The target is the At2g35280-like TPR domain-containing protein from Panicum.

Target sequence: MEARRRHRSSLAELPIDLAIKIAGRLAATSERPMDDLRALRATCRRMLRVCGEPEVGQRVALGWFADDMSWDDPVGYATLVGRLTKVGNSEACFLTGMEVAFRKGTPLASVCTVELQRAAEFGHNLAAYVAAILLYRANDDAVSDDAARRYMRQVECEEEAVAVSAASRGDG

Starting binder sequence: MFKTELEMFKKLVEIIRKELPDKSEEEIYELLAEAWWLMKKSPPKDEEALEKAVAAFIKKVSQ

This is the structural model for those sequences.
């Protein structure tokens, strides 16, 4: 079937669309996605272009367990989050929304931000949880309550899916 | 070790409510926001680390 065999394949030799998907998967699954992507970018000009595609940035894992440019470089971190928010990275949208929603000096900044809802709509479950809380508390009307219930159902569905998967492994 | 950020955040909420049962819901949400930002800078990896971080946080804000 496979007409070409490679003992030591390089991502740089793959069709560009496949290389982008693989770089995106690396971005999504790595514990240190920016370090790994930086290393990949350094291999050749083609991989530099691949890692620059918006699809790759959209999949960068910025969760609690990723080793990002942390508080030691807060300007660099903020710049990264801003760029990733622009390409639609759901984690970055969440971080941007949290910054706006909980800005100091406005303890009643209870208005759910557009960025939090955007992150929730992209499937970010913590963003959905926070958005539900803010919508319920900030807006005491039926429309906002309905939106909050929809986001909370999203959270519940995810938790049920995780629980079912864990039970299956435990039984097996 | 926490599987998701949501799992960790919900545990954070649980611990803060348990340790500060006399606080209003509004006060709890403001404390949650502050705790979240602090822990974002140094994320606890498991429940033990989270409990230690929350205990330190509560002691700090009680001063």

All structures and binding outcomes here are computed predictions; none has been measured.

## Trial 1

Binder lysine 40, in helix 2 against the target's Leu95, changes to arginine. Computed binding goes up, and this becomes the parent sequence. Arg40 forms salt bridges with the target's Asp67 and Glu91, probably because its longer reach and broad charged tip suit these acids.

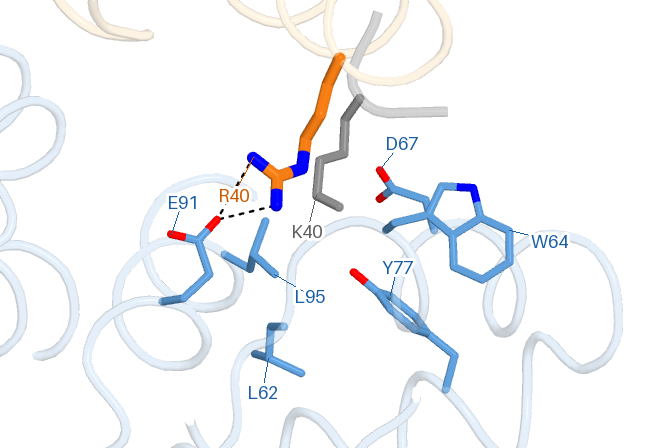
Lysine 40 to arginine near target Asp67, Glu91 and Leu95, with the old side chain gray, the new one orange and target residues blue. The close-ups each come from a single predicted structure, whose polar contacts are dashed; the text goes by what most predictions agree on, which may be fewer bonds.

## Trial 2

In binder helix 1, glutamate 5 and valine 13 both change to methionine. The glutamate touches target Leu126, close to the like-charged Glu91; the valine grazes Tyr129. The design ranks far lower and is dropped. Met5 meets target Trp64 and Asp67, and Met13 meets Leu126 and Tyr129, but the binder shifts and its Arg40 loses the bridge to Glu91. That rearrangement may outweigh the added packing.

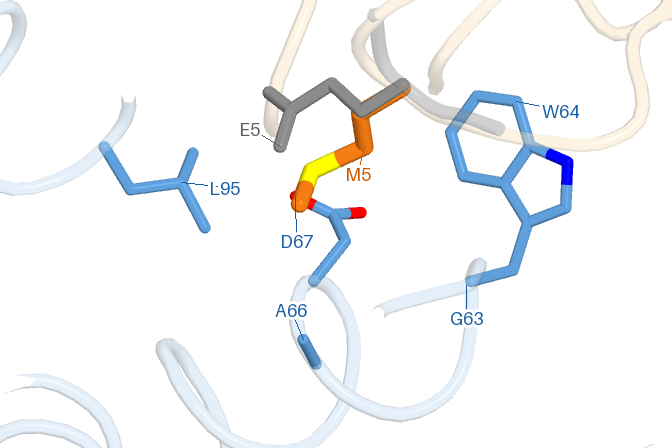
Glutamate 5 to methionine near target Trp64 and Asp67, with the old binder overlaid on the new pose.

## Trial 3

Binder valine 13 and loop residue lysine 41 both change to arginine. They only brush target Tyr129 and Trp71, respectively. The modelled interface improves, and both changes enter the parent sequence. Arg13 lies against Tyr129 and hydrogen-bonds to it, while Arg41 rests on Trp71. Arginine's flat tip suits aromatic rings, though either change could be responsible.

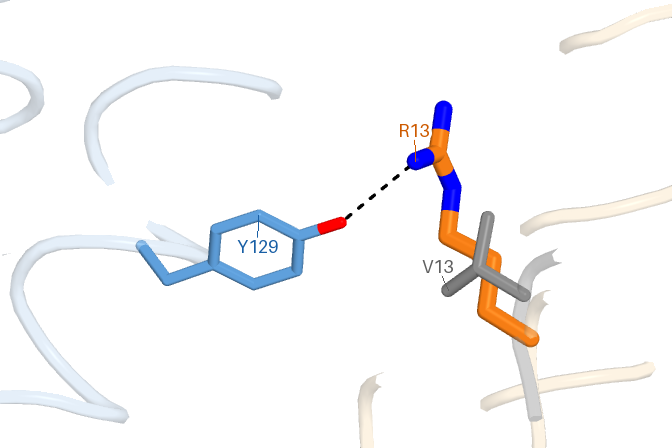
Valine 13 to arginine beside target Tyr129.

## Trial 4

In the binder's loops, threonine 4, which has no lasting contact, changes to methionine, and arginine 41, on target Trp71, to tyrosine. By the model, this design is much less likely to bind, so the parent sequence stays. Met4 finds no partner and Tyr41 keeps Trp71. The binder moves, perhaps at a cost: its Trp37 leaves target Met98, and its Arg40 trades Glu91 for a hydrogen bond to Tyr77.

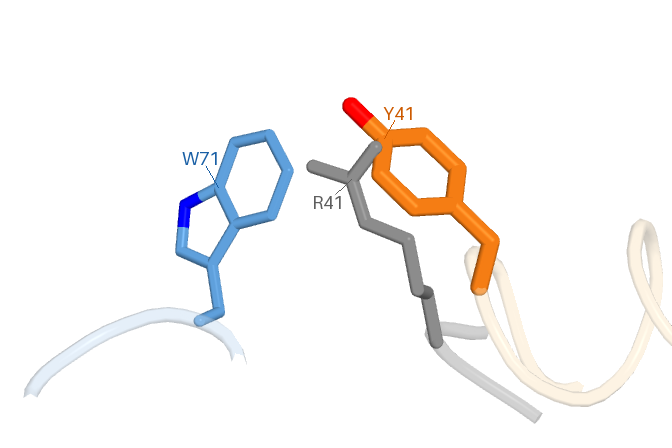
Arginine 41 to tyrosine beside target Trp71.

## Trial 5

Binder glutamate 5 changes to methionine and arginine 40 to tyrosine. The glutamate touches target Trp64 and Leu126; the arginine touches Trp64 and Leu95 and bridges to Glu91. Computed binding goes down, and neither change is kept. Both new residues preserve the packing, but tyrosine cannot form the salt bridge, a plausible source of the loss.

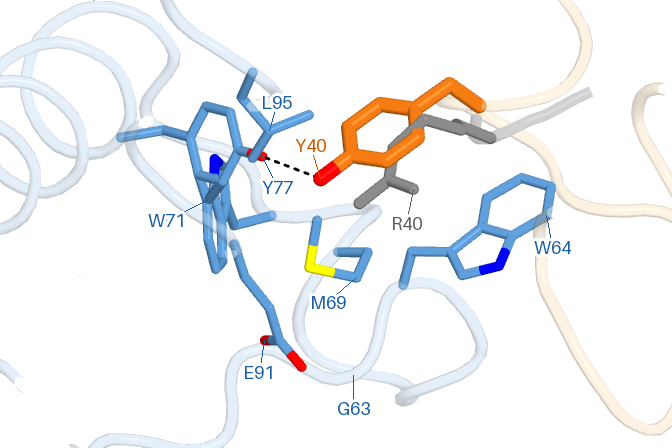
Arginine 40 to tyrosine near target Trp64, Glu91 and Leu95.

## Trial 6

In binder helix 1, leucine 6 changes to isoleucine and arginine 13 to aspartate. The leucine sits against target Asn125, Leu126 and Tyr129, and the arginine hydrogen-bonds to Tyr129. The modelled interface deteriorates sharply, and the pair is discarded. Ile6 keeps those neighbours and adds Val155, whereas Asp13 loses touch with the target. The short acid is a suspect, although isoleucine's branching may also strain the helix.

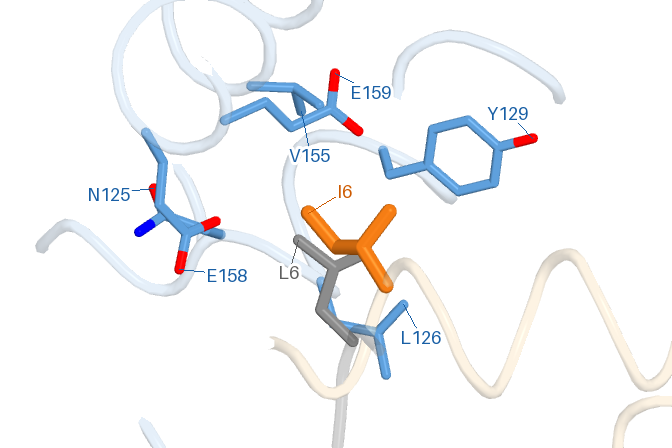
Leucine 6 to isoleucine among target Asn125, Leu126, Tyr129 and Val155.

## Trial 7

In binder helix 2, tyrosine 29 changes to isoleucine and glutamate 30 to lysine. The tyrosine contacts target Ile133 and Arg137; the glutamate has no regular partner. The design ranks higher and becomes the parent sequence. Ile29 nestles among target Phe102, Leu108 and Ile133, and Lys30 also reaches Leu108. Better coverage of this hydrophobic patch may explain the pair's gain.

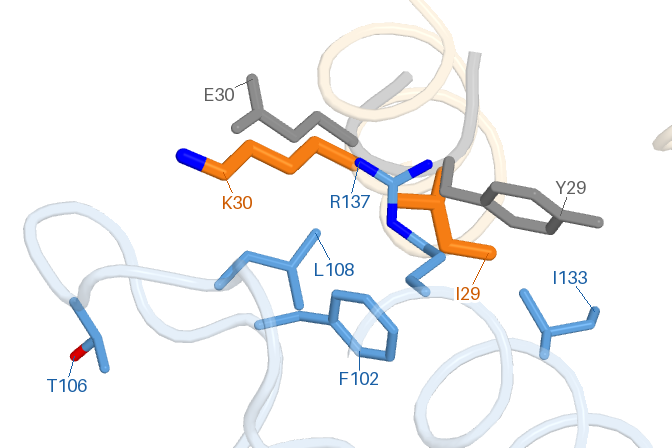
Tyrosine 29 to isoleucine and glutamate 30 to lysine near target Phe102, Leu108 and Ile133.

## Trial 8

Binder phenylalanine 9, in helix 1 against target Leu126, Tyr129 and Val130, changes to tryptophan. Glutamate 26, in helix 2 and salt-bridged to target Arg137, changes to valine. Computed binding falls steeply, so both are dropped. Trp9 adds target Met98, and Val26 touches Leu108 and Arg137 without a bridge. Binder Lys3, Lys10 and Lys30 all lose packing, suggesting that the bulkier ring may disturb the fit.

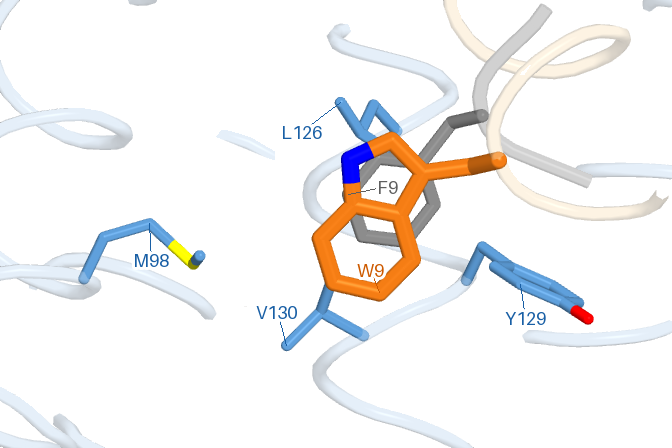
Phenylalanine 9 to tryptophan among target Met98, Leu126, Tyr129 and Val130.

## Trial 9

Binder glutamate 26, the partner of target Arg137, changes to alanine. The design ranks about level with the parent sequence, which is retained. Ala26 only skims Arg137, so the bridge seems dispensable. Its loss alone is therefore unlikely to explain trial 8.

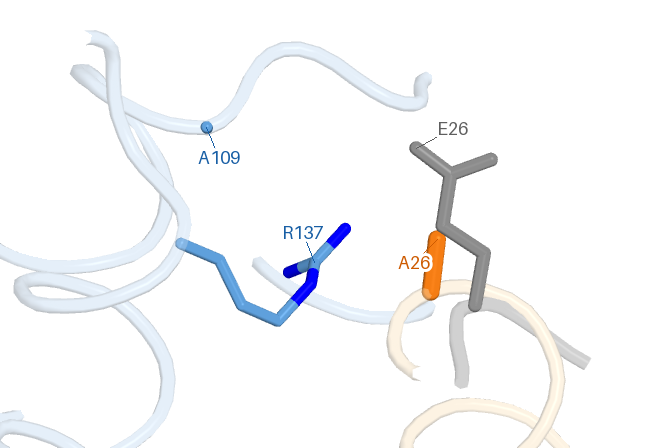
Glutamate 26 to alanine near target Ala109 and Arg137.

## Trial 10

Binder lysine 30, against target Leu108, changes to arginine, and arginine 41, on Trp71, to alanine. Computed binding holds steady, and the parent sequence stays. Arg30 hydrogen-bonds to the backbone of target Thr106, and Ala41 still touches Trp71. Unless the effects cancel, position 41 does not need a long side chain.

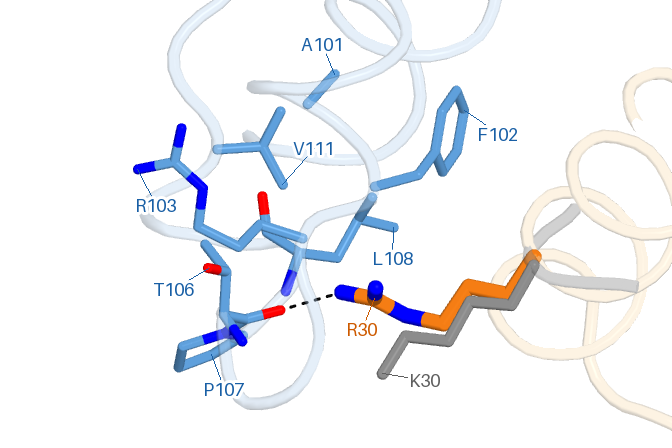
Lysine 30 to arginine near target Thr106 and Leu108.

## Trial 11

Binder glutamate 5, by target Leu126 and Glu91, changes to arginine. Arginine 40, bridged in this parent sequence to target Asp67, changes to glutamine. The design is less likely to bind, by the model, and is set aside. Arg5 bridges to Glu91, but Gln40 has no stable contact. The new charge pair apparently cannot make up for losing Arg40.

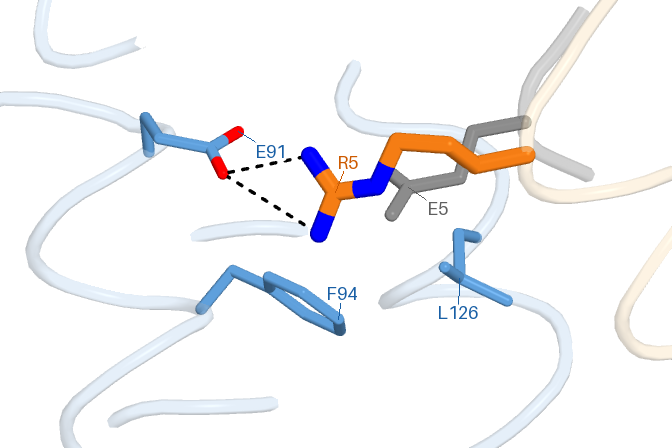
Glutamate 5 to arginine near target Glu91, Phe94 and Leu126.

## Trial 12

In binder helix 2, alanine 33, against target Phe102, changes to glycine, and tryptophan 37, lightly touching Tyr77 and Leu95, to phenylalanine. The ranking hardly moves, and neither is adopted. Gly33 nearly loses Phe102, while Phe37 settles against target Met98 and Glu99. A small loss and gain may be cancelling.

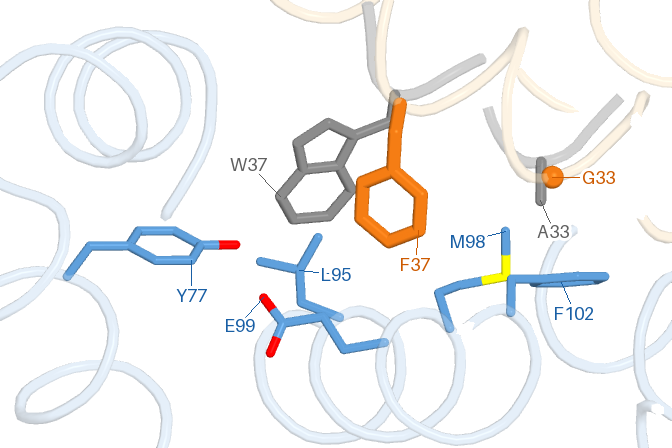
Tryptophan 37 to phenylalanine and alanine 33 to glycine near target Met98, Glu99 and Phe102.

## Trial 13

Binder lysine 3, a loop residue touching target Val162 near the like-charged Arg169, changes to tryptophan. Lysine 10, in helix 1 along target Tyr129 and salt-bridged to Glu159, changes to threonine. The modelled interface deteriorates greatly, and the parent sequence stands. The binder shifts, Trp3 finds no partner, and Thr10 scarcely reaches Tyr129 or Glu159. Losing either lysine could have loosened this end.

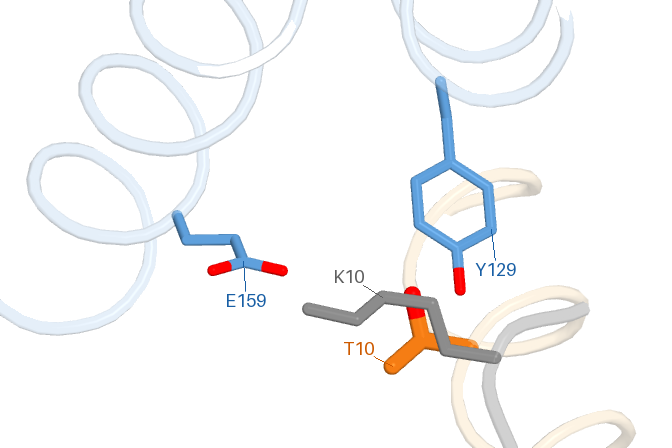
Lysine 10 to threonine near target Tyr129 and Glu159.

## Trial 14

Binder arginine 13, which hydrogen-bonds to target Tyr129 and touches Ile133, changes to tryptophan. Computed binding is essentially unchanged, and arginine stays. Trp13 covers both residues without the hydrogen bond, suggesting that a broad, flat side chain can suffice here.

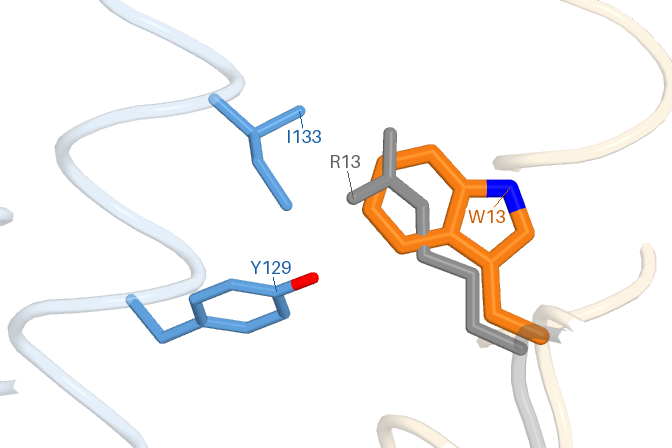
Arginine 13 to tryptophan beside target Tyr129 and Ile133.

## Trial 15

Binder lysine 10, against target Tyr129 and bridged to Glu159, changes to tyrosine. Tryptophan 37, at the edge of target Tyr77 and Leu95, changes to valine. The design ranks far lower and is dropped. The model cannot place the binder reliably, so no contacts explain the result. As in trial 13, Lys10 is lost, but again alongside another change.

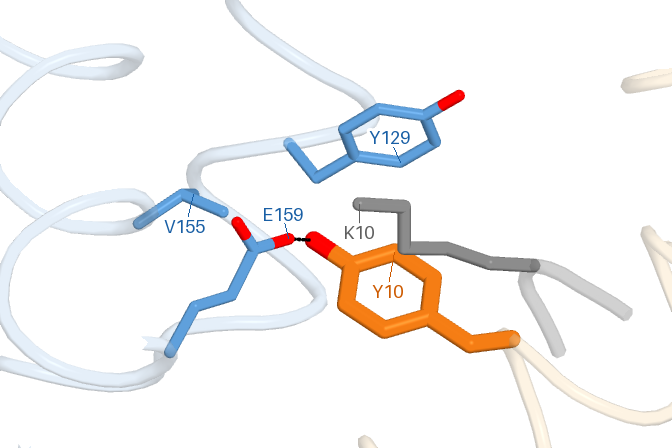
Lysine 10 to tyrosine near target Tyr129, Val155 and Glu159.

## Trial 16

Binder glutamate 26, bridged to target Arg137, changes to aspartate, and arginine 41, on Trp71, to alanine. By the model, binding is about as likely as before, so the parent sequence remains. Asp26 keeps the bridge and touches target Leu108, while Ala41 still meets Trp71. Both positions again appear to tolerate shorter side chains.

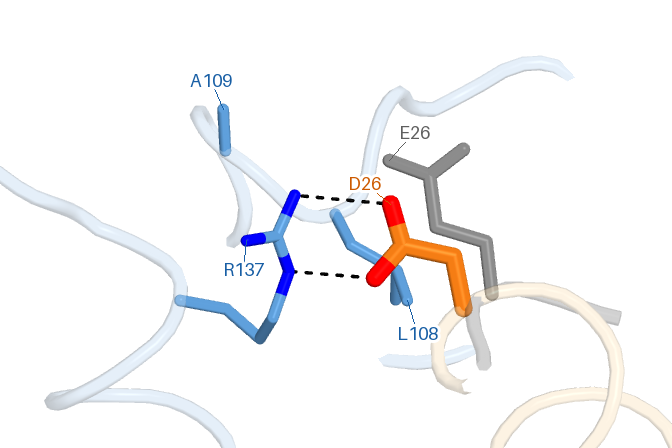
Glutamate 26 to aspartate near target Leu108 and Arg137.

## The final design

The best design comes from trial 7 and carries Arg13, Ile29, Lys30, Arg40 and Arg41. It ranks far higher than the starting binder, and its interface is predicted with confidence.

Final sequence: MFKTELEMFKKLREIIRKELPDKSEEEIIKLLAEAWWLMRRSPPKDEEALEKAVAAFIKKVSQ

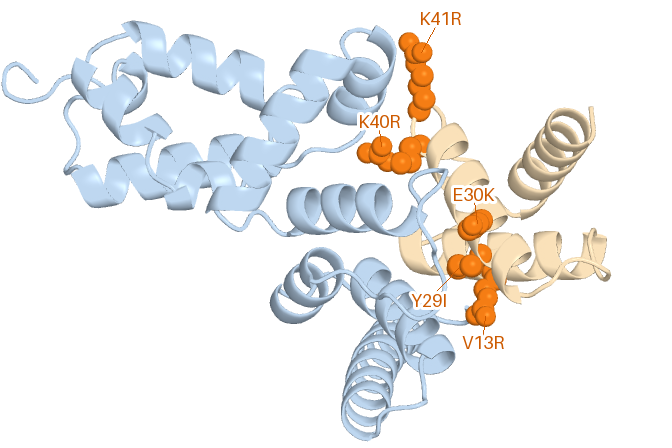
The final complex, with the target pale blue, the binder pale orange and side chains that differ from the start as orange spheres.

## What the target wants

The predictions favor a hydrophobic centre flanked by positive side chains. Binder Leu6 and Phe9 cover target Leu126 and Tyr129, Trp36 meets Phe94 and Met98, and Ala33 meets Phe102. Isoleucine at 29, introduced with Lys30, suits the target's Phe102, Leu108 and Ile133 patch.

The clearest preference is arginine at binder position 40, facing target Asp67 and Glu91. Position 10 appears to want lysine for Glu159, and position 13 a large, flat side chain, arginine or tryptophan, over Tyr129. Positions 26 and 41 tolerate alanine.

The predictions argue against neutral residues at 10 or 40, aspartate at 13, tryptophan at 9 and tyrosine at 41, although each was tried only alongside another change. Replacing binder Glu5 never gives a higher-ranking design, despite its nearness to target Glu91, and added contacts seem to help little when the binder shifts out of position.